Minibinder variants against Fas apoptotic inhibitory molecule 1

The binder covers a patch of Fas apoptotic inhibitory molecule 1 made of an exposed strand edge, the largely nonpolar surface beside it, and a rim of loops rich in charged side chains.

Target sequence: MSDLVATWEIALSDGVHIVEFEHGTTTGKRIIRIDGKEIYRQDWMFKLVGKEHFQVGKAKCVITIEAVSGFSYEYTLDVNGKPLKKFIENQSKVMKAWVHVIGGNDMRIVLEKDTLDVWVNGSRVKTTGEFVDDGTETHFEIGSHSAYIKAVTTGKRRTGILHQLFVDGVEIPEAKE

Starting minibinder, 63 residues: QDSSFVLYILLELHEILKPLARRLRAAGIRRERVFVRFQLSDGKWRDVEFDVDWDKRIKIVLQ

Modelled complex:
């Protein structure tokens, strides 16, 4: 990958995706790979700058190539119309993720806060919800393991919701993504 | 709007459902299903079913 100029991570409910971008600074070559799979290739372009549109799952992505000087370029990624940094900030408002070894396997558990949908290693799982004294519990299974996500208020009506994952009765700390 | 909007609605509905559970117990009705439909700020509709049993926690069925 002699022309690899950028690598970005996009954390979605179905997984953490790696976007790789190659750019030929004299040929205009552009290659996009998602999770190691080439999804776009142009071996030559007259224009050395511009935009490339593509999708990662349901997310609409745009790579922008801008000239800084001579043959020096800047590469940025927009996700759903926002700079990547802003997208990442917004993701923490709409989803929560946990990464933990369960039964000897690396597991990624994702809660979508608006729907209460739960994803385990990129697959949406069946859930059962119930009210508890201080909030709700969303119950599901990870293989043979029983799990639930408890949503609790911070003691004030409509201020702050804490989401806690429990697997076989043990609380799992939140992953940084 | 807060990304936890559905959860806040569910917690408000819980306070309405608690008296219903008590009325069912007083009437000798073990179990009842309650259906609620509401619209999210993005225009999408959300259907929620509650399984109200006088002896158990109220279950939430999201679709």
């Amino acid at each position: 990958m002699s022309d690899l100029v950028a690598t970005w991570e996009i954390a979605l409910s179905d997984g953490v995706h790696i976007v790789e971008f190659e750019h030929g600074t004299t040929t205009g070559k552009r290659i996009i790979r998602i999770d190691g799979k080439e999804i776009y290739r142009q071996d030559w372009m007259f224009k050395l700058v511009g935009k490339e549109h593509f999708q990662v799952g349901k997310a609409k992505c745009v790579i922008t190539i801008e000239a800084v000087s001579g043959f020096s370029y800047e590469y940025t990624l927009d996700v759903n119309g926002k700079p990547l940094k802003k997208f990442i900030e917004n993701q923490s408002k709409v989803m929560k993720a946990w990464v933990h070894v369960i039964g000897g396997n690396d597991m990624r558990i994702v809660l979508e806060k608006d729907t209460l949908d739960v994803w385990v290693n990129g697959s949406r799982v069946k859930t059962t919800g119930e009210f508890v004294d201080d909030g709700t519990e969303t119950h599901f299974e990870i293989g043979s393991h029983s799990a639930y996500i408890k949503a609790v208020t911070t003691g004030k009506r409509r201020t702050g919701i804490l989401h806690q994952l429990f697997v076989d009765g043990v609380e799992i700390p939140e992953a940084k993504e | 709007q807060d990304s936890s909007f559905v959860l806040y609605i569910l917690l408000e509905l819980h306070e309405i459902l608690k008296p219903l559970a008590r009325r069912l117990r007083a009437a000798g009705i073990r179990r009842e299903r309650v259906f609620v439909r509401f619209q999210l700020s993005d225009g999408k509709w959300r259907d929620v079913e509650f399984d109200v049993d006088w002896d158990k926690r109220i279950k939430i069925v999201l679709q």

At the start, the binder's first helix lies across target F131, T136, A151 and I161, while its C-terminal segment runs along the target strand from G129 to F131. All structures here are computed, and each effect on binding is a call based on a model's assessment of the interface, with nothing measured. Each round mutates the current lead, initially the starting design.

Round 1. Swapped into the current lead, S3->P impairs predicted binding. Binder S3, in the N-terminal loop, hydrogen bonds to the backbone of target K93. Proline has no donor for that bond, which may be the cost in this setting, although the variant cannot be placed reliably on the target. S3 stays.

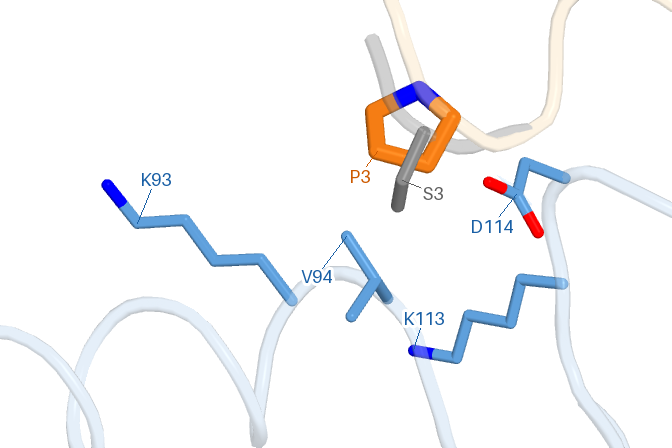
S3->P near target K93, V94, K113 and D114, with the old side chain gray, the new one orange and target residues blue. Here and below, any dashes link polar atoms that lie close in one sampled model; a bond that most other predictions lack is treated as absent in the text.

Round 2. Note on I60->P: predicted binding goes down. Binder I60, in the third strand, makes a backbone hydrogen bond with target G129 and rests against G129, E130 and F131. The mutant's position is uncertain, but proline lacks a backbone NH and probably disrupts the strand pairing. The mutation is dropped.

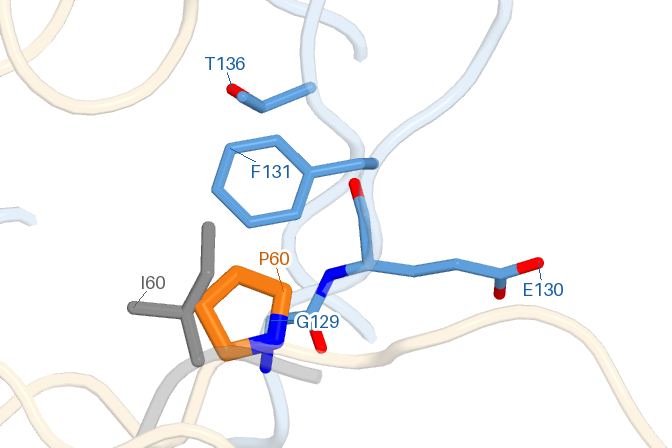
I60->P beside target G129, E130, F131 and T136.

Round 3. The computed effect of R46->Q on binding, judged against the current lead, is a reduction. From the binder's second strand, R46 touches target T115 and hydrogen bonds to its backbone. The shorter glutamine may not reach, though there is no dependable complex in which to check. R46 stays.

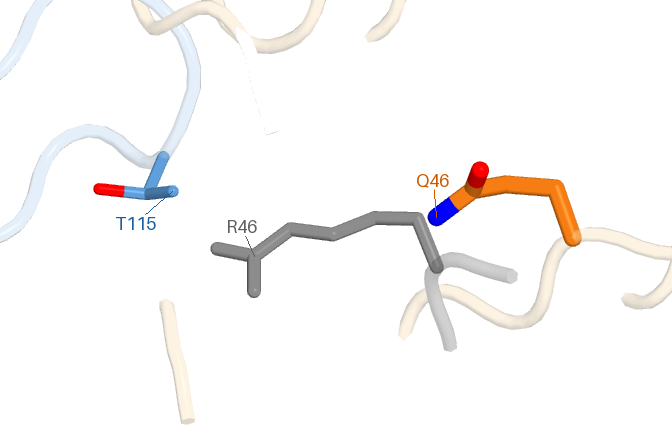
R46->Q overlaid on the earlier design's pose, with target T115.

Round 4. Introducing E12->W is predicted to weaken binding. Binder E12, on the first helix, forms a salt bridge with target R157. Tryptophan removes the negative charge facing this basic loop, a plausible cause, and the model finds no convincing arrangement for the mutant. The lead is unchanged.

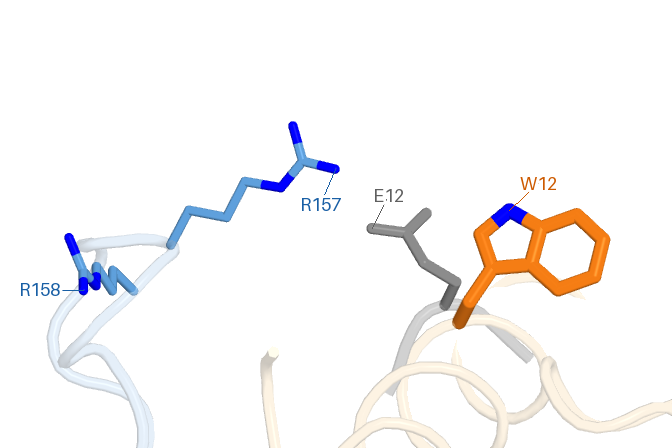
E12->W near target R157 and R158.

Round 5. Note on I58->V: modelled binding falls. Binder I58, in the loop before the third strand, pairs its backbone with target F131 and packs against that residue. Valine is a carbon smaller and may cover the ring less well, but its contacts are unresolved. I58 is kept.

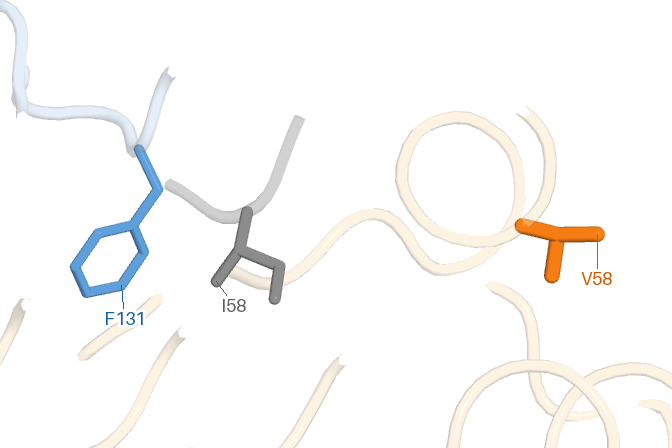
I58->V overlaid on the earlier design's pose, with target F131.

Round 6. The expected effect of R57->E is weaker binding than the current lead's. Binder loop residue R57 lies against target E130 and forms salt bridges with E130 and E137. The variant has no trustworthy placement, and repulsion between the new glutamate and these acids is a likely reason. R57 stays.

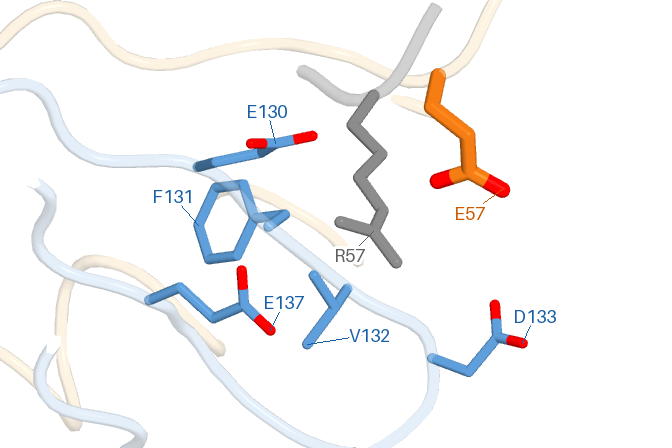
R57->E among target E130, F131, V132, D133 and E137.

Round 7. Placed in the current lead, S4->W impairs computed binding. Binder S4, in the loop just ahead of the first helix, sits against target I161. With tryptophan the model cannot settle on a binding mode, perhaps because the site has too little room for a large ring. The mutation is dropped.

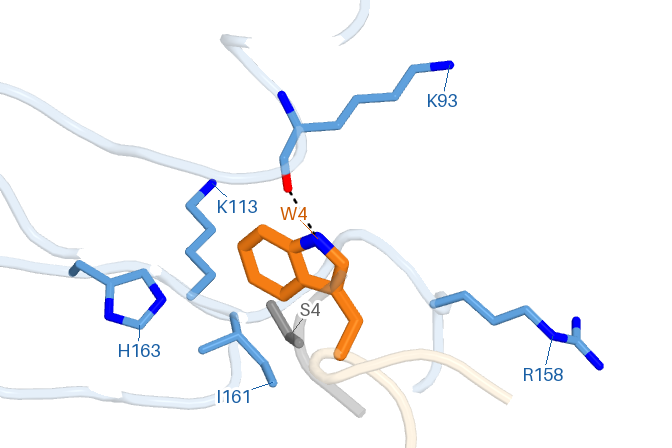
S4->W with target K93, K113, R158, I161 and H163.

Round 8. Note on I58->L: predicted binding drops. Leucine matches isoleucine in size but branches farther from the backbone, and the binder's hydrogen bond and packing with target F131 can no longer be assigned with confidence. Together with the valine result, this suggests that both size and shape matter here. I58 stays.

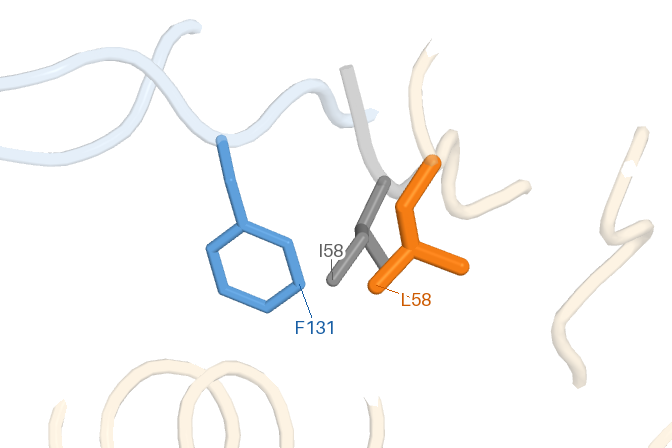
I58->L next to target F131.

Round 9. The predicted effect of S4->D on binding is a large improvement. Binder D4 keeps the contact with target I161 and adds a hydrogen bond to target H163. Elsewhere, binder K59 gains a salt bridge with target E130. A short carboxylate is a good acceptor for histidine and probably anchors this loop without crowding it. This variant becomes the current lead.

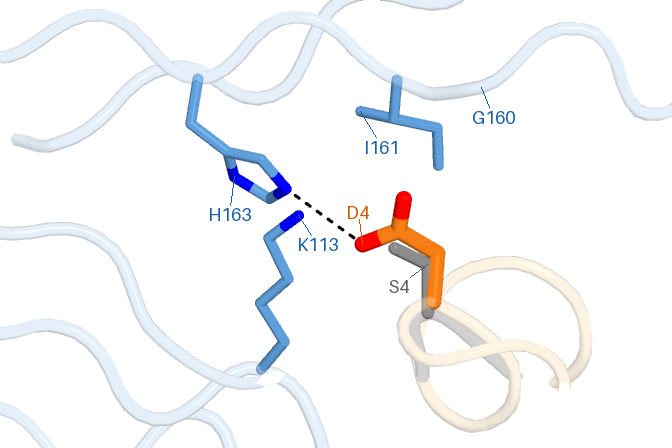
S4->D with target K113, G160, I161 and H163.

Round 10. Swapped into the lead that now carries D4, S3->P boosts predicted binding. In this background, binder S3 hydrogen bonds to the backbone of target K93 and touches V94 and K113. Proline gives up that bond, nestles against target K93, V94 and K113, and makes a backbone hydrogen bond with target D114. Binder R57 regains its salt bridge with target E137, while binder V6 loosens from target D114.

The same mutation ranks lower in round 1, and the backgrounds differ only at position 4. D4 may hold the loop where a rigid proline can fit usefully. The current lead is now S3->P/S4->D.

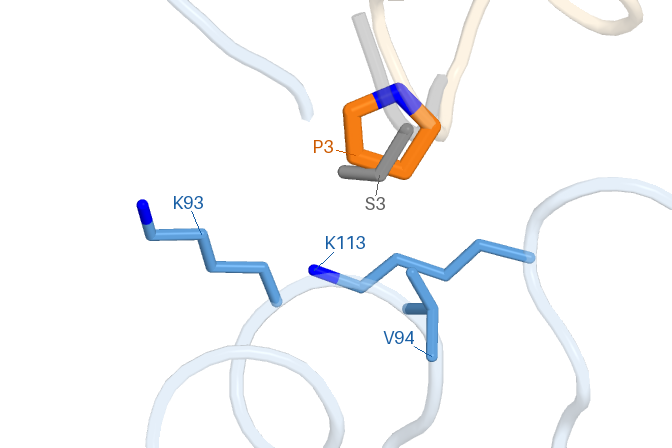
S3->P with target K93, V94 and K113.

Round 11. Note on F50->Y: computed binding goes down sharply. Binder F50, in the second strand, packs against target F131. Tyrosine adds only a hydroxyl, yet the complex becomes uncertain. A snug nonpolar environment may offer that group neither space nor a partner. F50 stays.

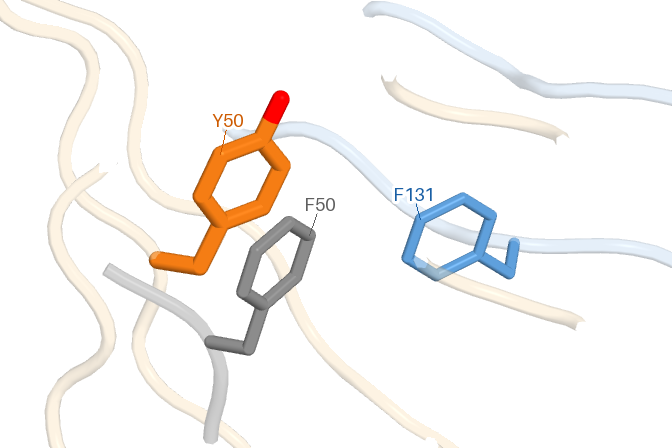
F50->Y next to target F131.

Round 12. The modelled effect of V6->K on binding is a large reduction. Binder V6, on the first helix, only grazes target D114 and L116. Lysine brushes target D114 and T115 without forming a salt bridge, and binder L62 loses its packing against target L116. A long, charged side chain may unsettle this nonpolar corner. V6 is kept.

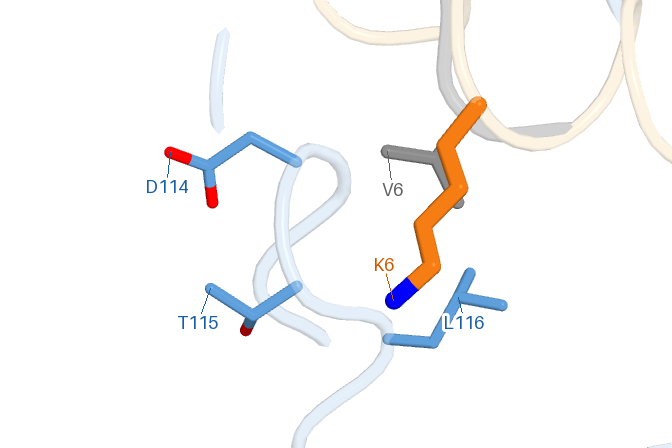
V6->K near target D114, T115 and L116.

Round 13. Introduced into the current lead, R46->M is expected to impair binding. Binder R46 now makes only glancing contact with target D114 and T115, and methionine makes no lasting contact at all. Such light contacts explain little, though glutamine and methionine both remove a positive charge near an acidic part of the target. R46 stays.

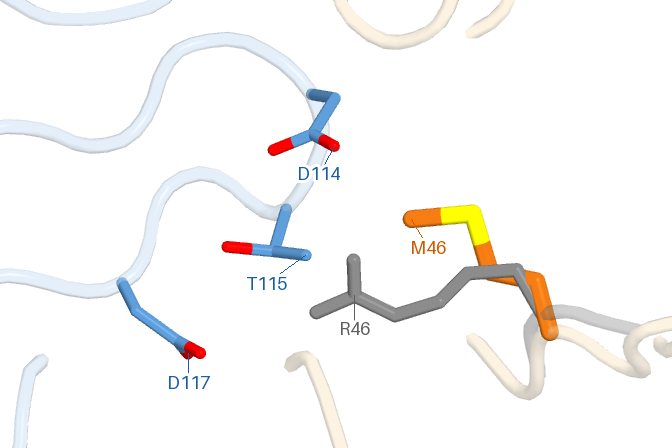
R46->M near target D114, T115 and D117.

Round 14. Note on F50->M: predicted binding falls steeply. Binder M50 still packs against target F131, so the contacts alone do not explain the loss. Read alongside tyrosine, flexible methionine suggests that this position needs a rigid, wholly nonpolar ring. The lead is unchanged.

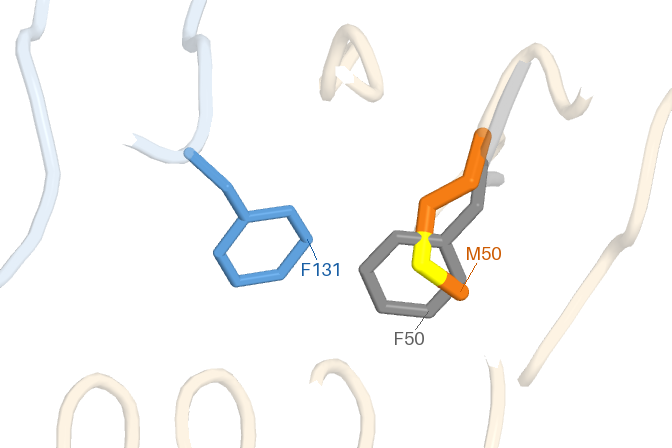
F50->M next to target F131.

Round 15. Judged against the current lead, the effect of Y8->N is a large loss of predicted binding. Binder Y8, on the first helix, lies against target R158 and I161 and hydrogen bonds to the backbone of G160. Asparagine keeps only the R158 contact. Binder L11 picks up target F131, but binder L7 leaves target L116, and binder R57 loses its contacts with target E130 and E137. Asparagine seems too small to span the target loop, and the binder may shift as a result. Y8 stays.

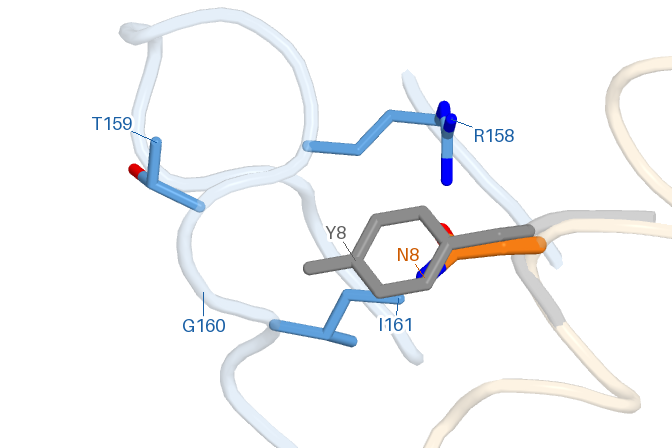
Y8->N beside target R158, T159, G160 and I161.

Round 16. Swapped into the current lead, D4->Y severely impairs modelled binding. Binder D4 touches target I161 and hydrogen bonds to H163, whereas the tyrosine variant yields no reliable complex. As with tryptophan, the ring is probably too bulky, and here the carboxylate is lost as well. D4 is kept.

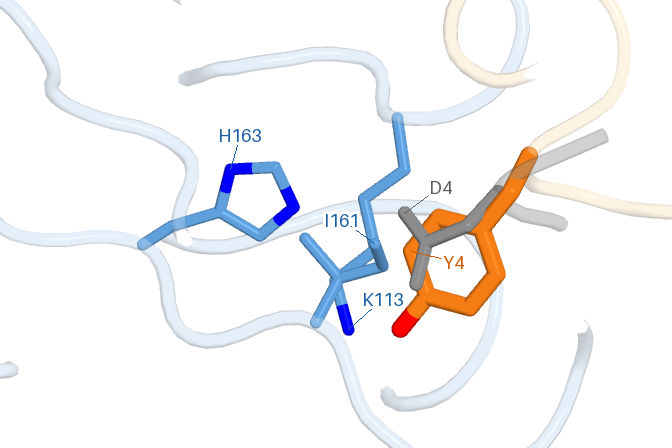
D4->Y with target K113, I161 and H163.

Round 17. Note on I60->Y: predicted binding goes up. Binder Y60 preserves the backbone bond to target G129 and the packing along G129, E130 and F131. Binder L11 now packs against target F131, and binder K59 against target E130. In exchange, binder L7 leaves target L116, binder Y8 loses its bond to target G160, and binder R57 its salt bridge with target E137.

Position 60 has the same partners as before, so the cause is not obvious. Unlike proline, tyrosine suits a strand, and its broad ring may cover this surface better than isoleucine does. Y60 joins P3 and D4 in the current lead.

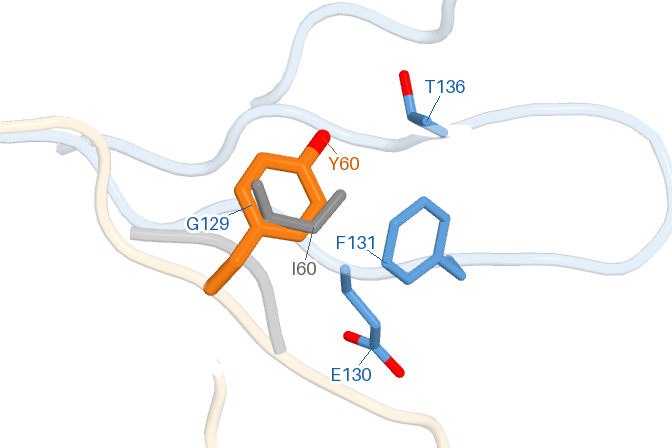
I60->Y beside target G129, E130, F131 and T136.

Round 18. The computed effect of R57->W on binding is a large reduction. Binder R57 rests on target E130 and V132 in this lead, and the tryptophan variant cannot be positioned with confidence. Even without a salt bridge, a flexible cation probably suits this acidic stretch better than a bulky ring or an acid. R57 stays.

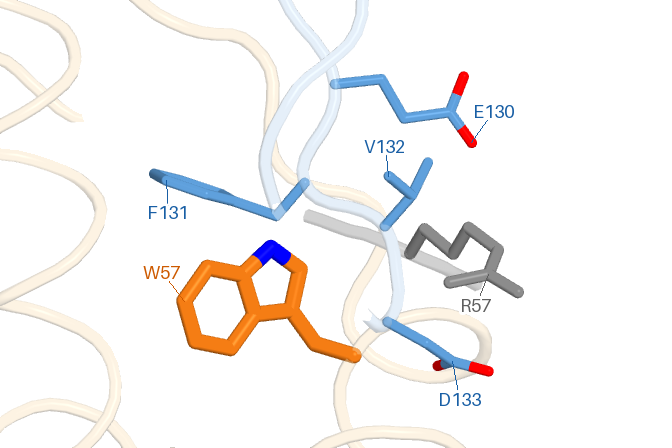
R57->W overlaid on the earlier design's pose, with target E130, F131, V132 and D133.

The best design overall is S3->P/S4->D/I60->Y. It ranks far above the start in predicted binding, and its interface is modelled with confidence.

Final sequence: QDPDFVLYILLELHEILKPLARRLRAAGIRRERVFVRFQLSDGKWRDVEFDVDWDKRIKYVLQ

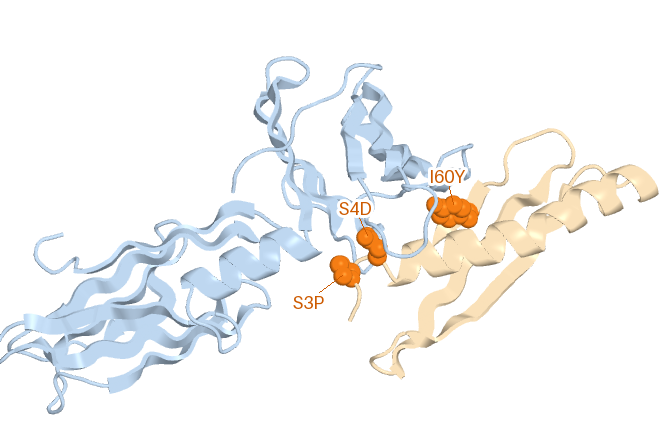
The whole final complex, with the target pale blue, the binder pale orange and the side chains that differ from the start as orange spheres.

On this target, the predictions favor a binder that pairs its backbone with target G129 and F131 and surrounds the F131 ring, here with binder L10, L11, H14, F50, I58 and Y60. Among the residues tried, they prefer phenylalanine at binder position 50, isoleucine at 58 and tyrosine at 60. Across the patch, they favor a short acceptor, binder D4, facing target H163, with P3 beside it once D4 is present. Binder L7 and the ring of Y8 cover target I161, while nonpolar binder V6 and L62 meet target L116.

Around the rim, the predictions favor arginine at binder positions 46 and 57, near the target's acidic stretches, and glutamate at 12, near its basic loop. They argue against large rings at binder positions 4 and 57, an acid at 57, lysine at 6, a small polar residue at 8 and proline at 60, and against even the conservative replacements tried at 50 and 58.